Shaping a minibinder against a Cu-Zn superoxide dismutase

The target is a Cu-Zn family superoxide dismutase from Actinomycetes, possibly a single domain of it. The site lies mostly on β-strands, where nonpolar side chains sit among polar and charged ones, and extends into a few loops.

Target sequence: MRISTARRRTAAVATAVAALALTAPAASATPDNDPPRSSHGVFQPYGEDADAVTYDRKQVPVGSEGSVTSLSHGAHTKVLAKFTGLRPNRNYGAHVHTRPCGKTGSAAGPHFQQDEAPEGVSGDPTYANPGNEIWLDFRTDAEGNAVSGALGDWNPAEGTANSVVIHEHLTRTAPGEAGEAGPRLACLNVRF

The starting binder, a helical protein of 82 residues: MKRAELRALRERLVEALPGIRAERLTDEVIEAAYEFGEDLPPELRLEAIIVFAEQGEHLDPDDPADQAFLDAARAEFARSSR

Folding the sequences together gives this model.
């Protein structure tokens, strides 16, 4: 598809007002488009104040990092994630989960789903898929770094998506195992 | 952008992004995404291209919200040690 509107790059007058941005927007003052939200953490063993927790220090080393930026814009949610200091040249699964990180990987709860599967339903690709969940699977480069992205046709309801969990394997898609990615290796608290 | 440059960038994207489908990275998609992200860190540029390529025109350089999104990601990614 072609963008038919004339595009101009000349209006990028960067007003250097960004130097002071400790301004939290007033909660609930942004009805249609919230500003982008960013979350960052250094993976460490669980502690009450940790924003990022590793549960497997061999696969997600202490001191590795995660960053997630999200934007709800119109009917879409855009997500970009960066991870650094992981094991090099390998695949990881990653998903948005409903609850904040805790002492174990299970504390993060299930995957966020826009259309929630009925109770007792698991591994069903009607619900566990990249159009209904937020999948951020990635492969690390030779330095152990990766970037991943996802797009949803919806905006998560407030308070329903609160973390990103890194898993040992890429996310499976076959019936009976859809959404499965193995052990939960690490968790990052993320504001959506 | 010359065809050799586009071919090299396409090969890098397919190698770096195992879920991406090479046939969805047309020359027009790559040129538009590269122009949109040319001042961004390379890894963020690649992820912007993925989102653009797989979901169409959700990253519009003339849309202030998309610009704010990429600016926020760039600032946050700079915090994360690289």
């Amino acid at each position: 598809m072609r963008i038919s509107t004339a595009r101009r790059r000349t209006a990028a007058v960067a007003t250097a007002v960004a130097a002071l941005a400790l301004t939290a927007p007033a909660a609930s003052a942004t009805p249609d488009n919230d500003p982008p939200r960013s979350s960052h953490g250094v993976f460490q063993p669980y502690g009450e104040d940790a924003d990022a927790v590793t549960y497997d220090r061999k696969q997600v080393p202490v001191g590795s990092e995660g960053s997630v930026t999200s934007l709800s814009h119109g009917a879409h949610t855009k997500v970009l994630a960066k991870f650094t200091g992981l094991r090099p040249n390998r695949n990881y699964g990653a998903h948005v989960h409903t609850r904040p990180c805790g002492k174990t990987g299970s504390a993060a709860g299930p995957h966020f789903q826009q259309d929630e599967a009925p109770e007792g339903v698991s591994g069903d690709p009607t619900y566990a898929n990249p159009g209904n969940e937020i999948w951020l699977d990635f492969r690390t480069d030779a330095e152990g770094n990766a970037v991943s992205g996802a797009l949803g046709d919806w905006n998560p309801a407030e308070g329903t998506a609160n973390s990103v969990v890194i898993h040992e394997h890429l996310t499976r898609t076959a019936p009976g195992e859809a959404g499965e990615a193995g052990p939960r290796l690490a968790c990052l608290n993320v504001r959506f | 952008m010359k065809r050799a440059e586009l071919r090299a960038l396409r090969e890098r994207l397919v190698e770096a992004l195992p879920g991406i489908r090479a046939e969805r990275l047309t020359d027009e998609v790559i040129e538009a995404a590269y122009e949109f992200g040319e001042d961004l860190p390379p890894e963020l540029r690649l992820e912007a291209i993925i989102v653009f390529a797989e979901q169409g025109e959700h990253l519009d350089p003339d849309d202030p919200a998309d610009q704010a999104f990429l600016d926020a990601a760039r600032a946050e990614f700079a915090r994360s040690s690289r």

All structures and binding effects here are computed predictions, and experiments might show something different. Each candidate is made from, and compared with, the best design so far, called the reference.

Binder Ala73, in helix 4, rests against target Thr69 and Leu80. With Ala73→Leu, is binding tightened or loosened? Loosened, the prediction says, and the binder can no longer be placed reliably. There is probably too little room between helix and strands for leucine.

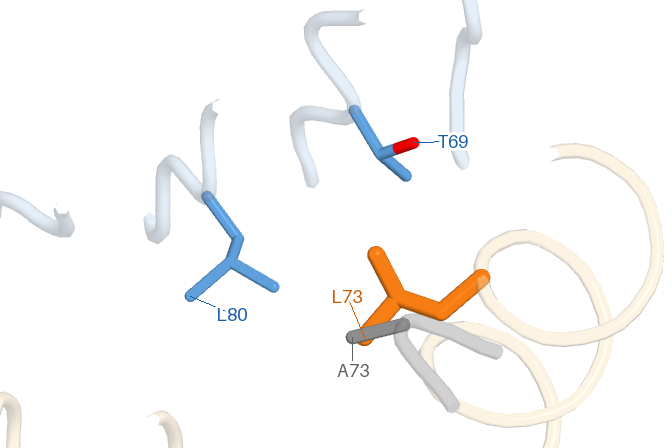
Ala73→Leu near target Thr69 and Leu80, with the old side chain gray, the new one orange and target residues blue. Dashes in these pictures mark polar contacts in a single prediction; the description keeps to bonds found in a majority of the models.

In helix 3, binder Val51 grazes target Leu80, and binder Gln55 lies against target Leu151. How does Val51→Ala/Gln55→Phe affect the thermodynamic favourability of binding? It is predicted to rise, and this candidate becomes the reference. Ala51 now meets target Leu80, while Phe55 covers target Lys78, Leu80 and Leu151. The binder shifts, bringing its Ile50 against target Val147 and its Ala16 into a backbone-to-backbone hydrogen bond with target Arg139. The ring plausibly buries a nonpolar patch while alanine allows a closer approach, but neither mutation can be credited alone.

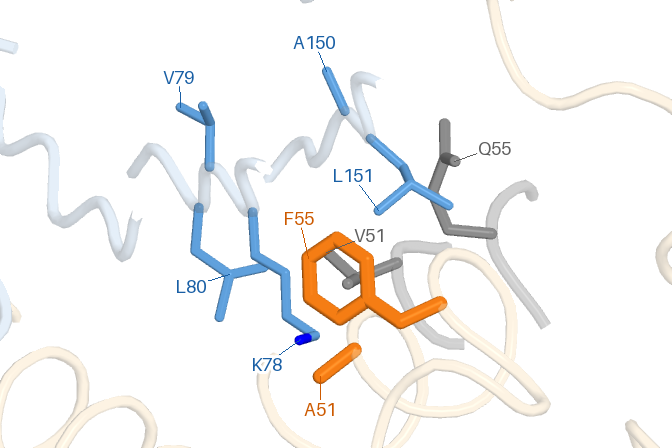
Val51→Ala/Gln55→Phe near target Lys78, Leu80 and Leu151, with the old binder overlaid on the new pose.

Binder Phe55 now spans target Lys78, Leu80 and Leu151. Is binding enhanced by Phe55→Arg? No, predicted binding is greatly diminished, and no dependable placement emerges. A positive charge is probably unwelcome beside leucines and a lysine.

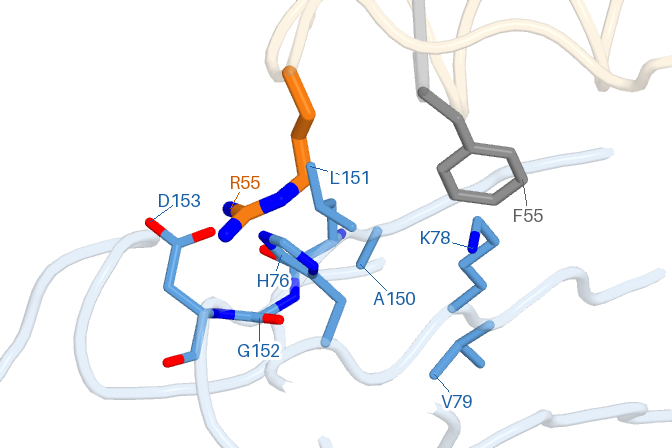
Phe55→Arg, overlaid on the earlier pose, near target Lys78, Ala150 and Leu151.

Binder Glu76, in helix 4, touches target Ser38. Does Glu76→Leu tighten or loosen binding? Seemingly neither, as modelled, so the reference stays. The binder shifts and leucine reaches target Ser38, Ser67 and Val68, but covering this largely polar surface may offer little reward.

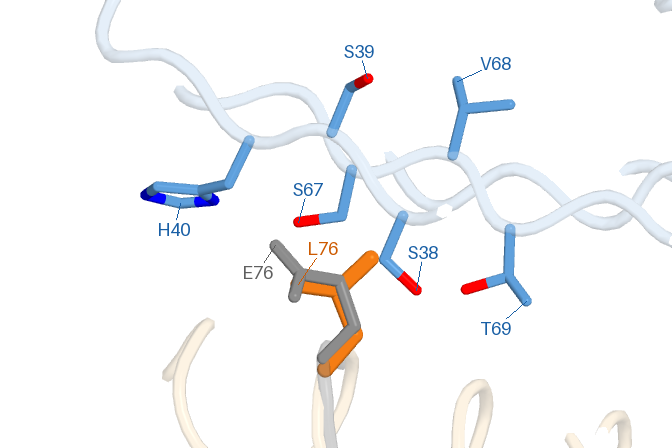
Glu76→Leu near target Ser38, Ser67 and Val68.

His58, in a binder loop, contacts target His76 and Leu151, hydrogen-bonds to that histidine, and makes a backbone hydrogen bond to target Lys78. What does His58→Leu do to the favourability of binding? It is essentially unaffected in the prediction, and histidine is retained. Leucine keeps the packing and the backbone bond, so the lost hydrogen bond to target His76 looks dispensable. Binder Ala51 and Phe77 also lose touch with target Leu80 and Ser67, respectively.

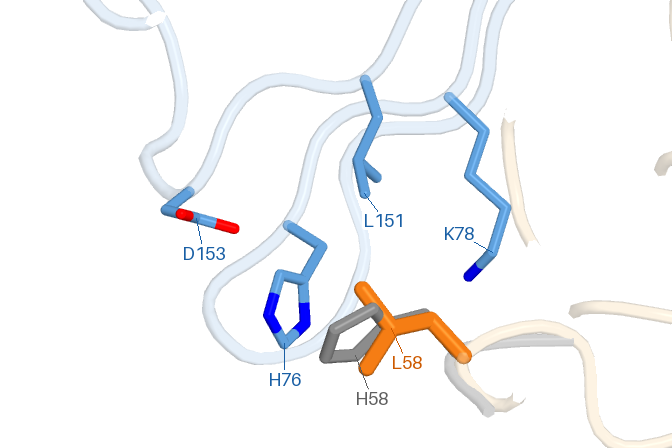
His58→Leu near target His76, Lys78 and Leu151.

Binder Phe69, in helix 4, lies across target Thr69, Ser70, Leu71, Lys78 and Leu80, sharing the last two with binder Phe55, which also meets target Leu151. Does Phe55→Val/Phe69→Tyr enhance binding? No, computed binding falls sharply, and the binder's position becomes uncertain. Valine may leave a gap, or tyrosine may bury an unsatisfied hydroxyl, but this candidate cannot separate the two.

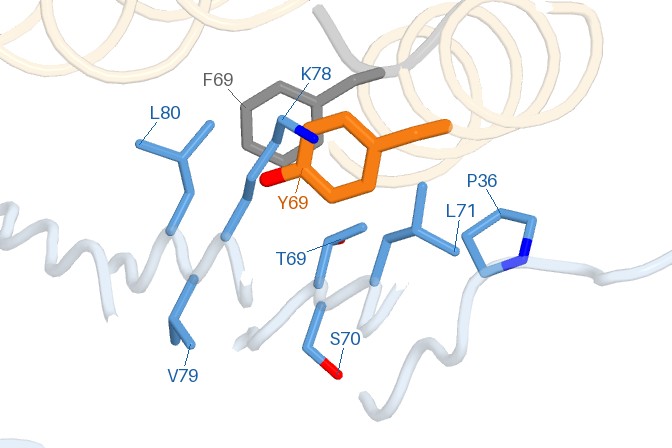
Phe69→Tyr near target Thr69, Leu71, Lys78 and Leu80.

Binder Ala32, in helix 2, has no lasting contact with the target. Is binding tighter or looser with Ala32→Arg? Tighter, by the look of the prediction, and the mutation joins the reference. Arginine makes no lasting contact either. The binder shifts, its Glu15 and Glu47 lose salt bridges to target Arg139 and Lys82, and its Ala51 leaves target Leu80. These contacts do not explain the gain.

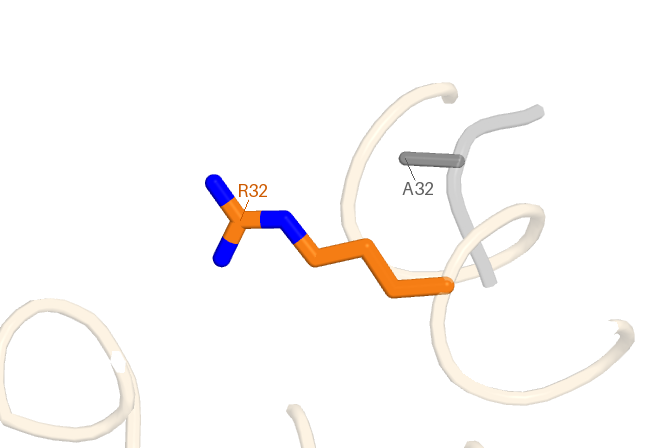
Ala32→Arg, with the old binder overlaid on the new pose and no target residue near enough to draw.

Binder Ile49, in helix 3, also lacks a regular partner on the target. How does the favourability of binding respond to Ile49→Tyr? It goes up in the model, giving a new reference. Tyrosine stays off the interface, but the binder moves, its Ala51 regains target Leu80, and its Arg79 hydrogen-bonds to target His40. The benefit may be indirect, through how the helices settle.

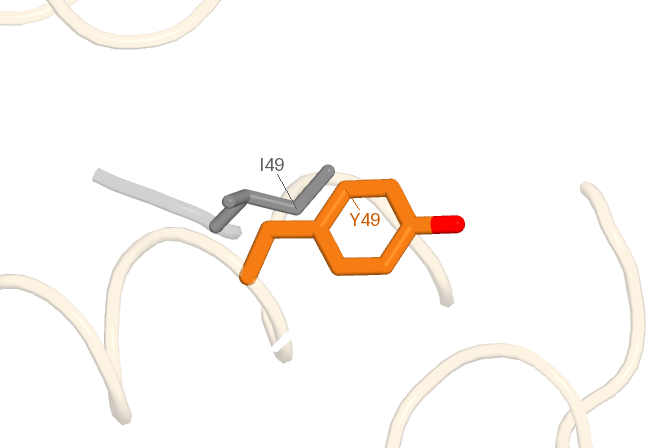
Ile49→Tyr, with no target residue near enough to draw.

Binder His58 still engages target His76, Lys78 and Leu151, and binder Glu76 touches target Ser38. Is binding enhanced by His58→Trp/Glu76→Phe? No, it is predicted to be diminished. Tryptophan keeps the same neighbours but lacks the hydrogen bond to target His76. Phenylalanine spreads over target Ser38, Ser39 and His40, with a backbone hydrogen bond to target Ser67, while binder Arg79 loses its hold on target His40. The phenyl ring may displace that arginine, though either mutation could be responsible.

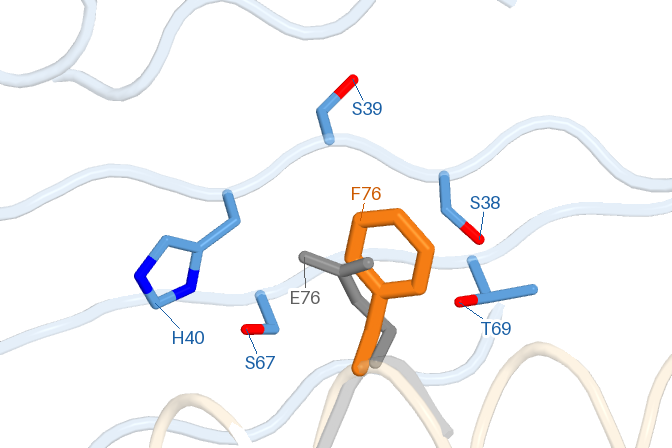
Glu76→Phe near target Ser38, Ser39, His40 and Ser67.

In the current reference, binder Phe55 covers target Lys78, Leu80, Ala150 and Leu151. Does Phe55→Leu tighten or loosen binding? It loosens it considerably, as computed. Leucine holds only target Leu80 and Leu151. Binder Glu76 gains a hydrogen bond to target Ser67, but binder Ala16 loses its bond to target Arg139, and binder Pro18 leaves target Asp137. Being nonpolar is apparently insufficient without the breadth of a flat ring.

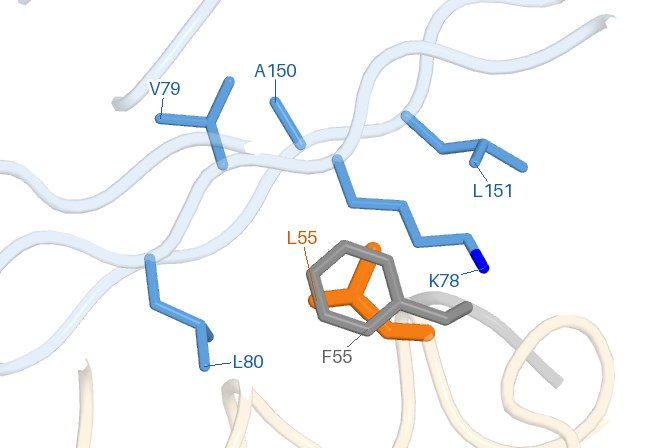
Phe55→Leu near target Lys78, Leu80, Ala150 and Leu151.

Binder Phe77, in helix 4, nestles among target Ser67, Leu80, Ala81, Lys82 and Val147. How is the favourability of binding affected by Phe77→Leu? It drops steeply in the prediction. Leucine lies against just target Leu80 and Val147, with a backbone hydrogen bond to target Lys82. The binder shifts and gains hydrogen bonds elsewhere, but its Ile50, Phe69 and Ala73 each lose packing. The ring probably helps seat the surrounding interface.

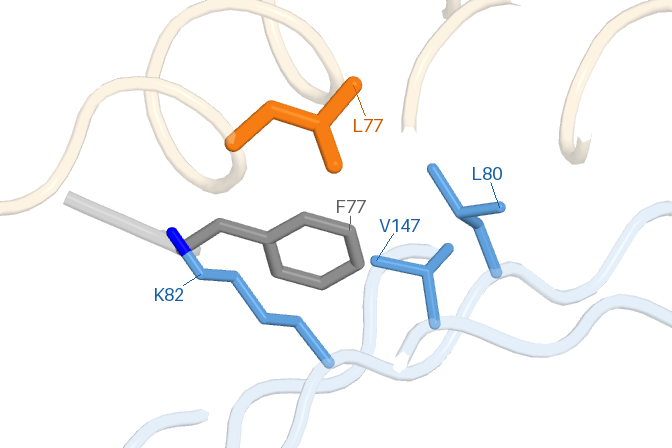
Phe77→Leu near target Leu80, Lys82 and Val147, with the old binder overlaid on the new pose.

Binder Asp71, in helix 4, makes no sustained contact with the target. Does Asp71→Glu enhance binding? Yes, predicted binding improves, and this becomes the reference. Glutamate makes no sustained contact either, so the interface offers no explanation. Its greater preference for helices might steady helix 4.

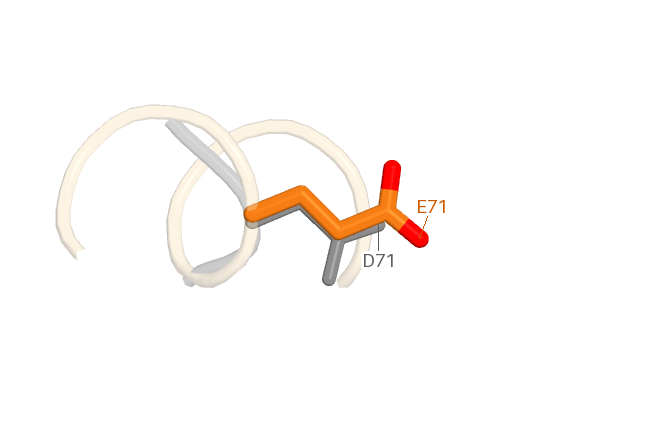
Asp71→Glu, with no target residue near enough to draw.

Binder Glu47, in helix 3, leans on target Val147. With Glu47→Asp, is binding tightened or loosened? Loosened, according to the model. Aspartate only brushes target Lys82 and Val147, although binder Ser80 gains a backbone hydrogen bond to target Thr84. With the charge unchanged, shorter reach or a weaker helix preference is the likely cost.

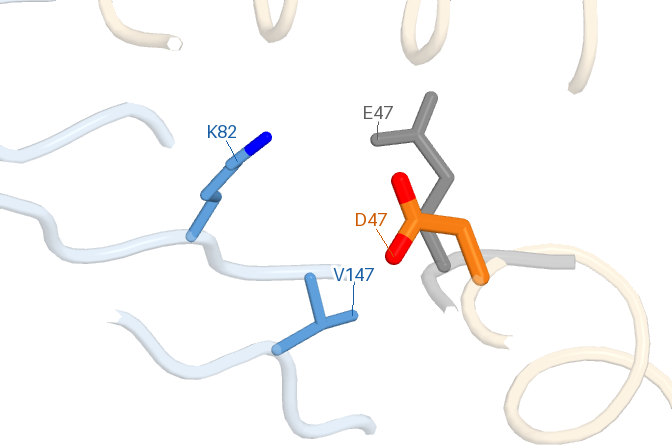
Glu47→Asp near target Lys82 and Val147.

Consider binder Phe55 again, over target Lys78, Leu80, Ala150 and Leu151. What happens to the favourability of binding with Phe55→Tyr? It is computed to fall a long way. Tyrosine hydrogen-bonds to the backbone of target Val79 and keeps the other neighbours except target Leu80. The new bond probably cannot repay that lost packing and the cost of stripping water from a hydroxyl.

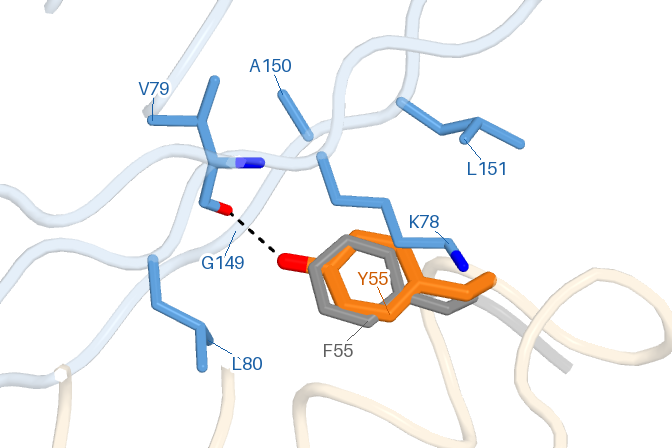
Phe55→Tyr near target Lys78, Val79, Leu80, Ala150 and Leu151.

Binder Phe77 still sits among target Ser67, Leu80, Ala81, Lys82 and Val147. Is binding enhanced by Phe77→Tyr? No, it is expected to be much diminished. Tyrosine touches only target Lys82, which suggests that the hydroxyl keeps the ring out of its nonpolar seat.

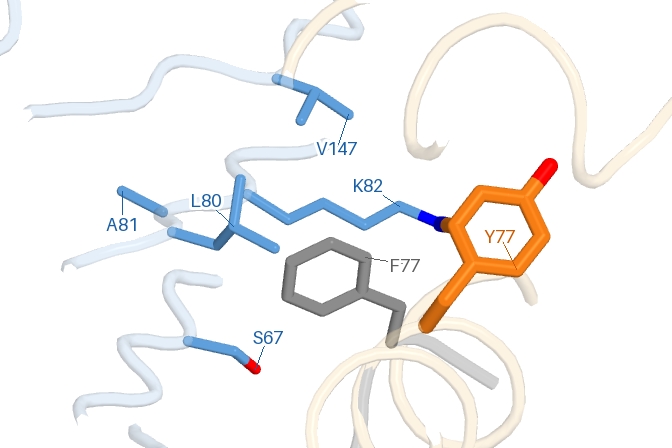
Phe77→Tyr near target Ser67, Leu80, Ala81, Lys82 and Val147.

The best design overall carries Ala32→Arg/Ile49→Tyr/Val51→Ala/Gln55→Phe/Asp71→Glu. It is predicted to bind far better than the start, with a confidently modelled interface.

Its sequence: MKRAELRALRERLVEALPGIRAERLTDEVIERAYEFGEDLPPELRLEAYIAFAEFGEHLDPDDPADQAFLEAARAEFARSSR

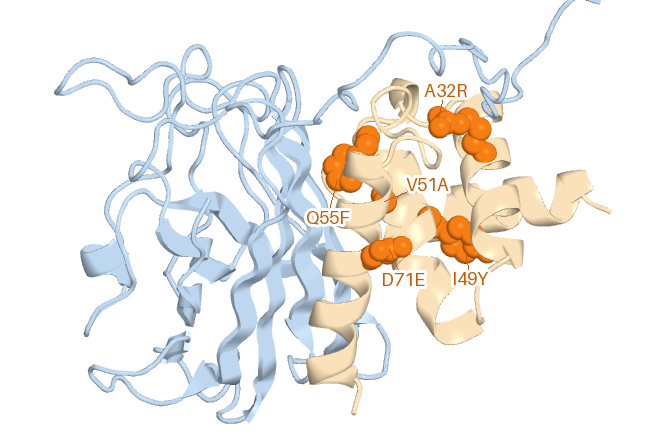
The whole final complex, with the target pale blue, the binder pale orange and side chains that differ from the start as orange spheres.

What, then, does this target want? The predictions favour phenylalanine at binder positions 55 and 77, covering the patch around target Leu80, Val147 and Leu151. Leucine and tyrosine are costly at both, as is arginine at 55. Binder Phe69 also contacts the strands broadly, though it is never mutated alone.

Around these rings, the predictions favour a small alanine at binder position 73 and glutamate over aspartate at 47, while alanine at 51 is supported only together with Phe55. Binder positions 58 and 76 each tolerate leucine, but placing large aromatics at both is disfavoured. Away from the interface, binder Arg32, Tyr49 and Glu71 improve predicted binding for uncertain reasons. Above all, the predictions argue against trading a well-seated nonpolar ring for extra hydrogen bonds.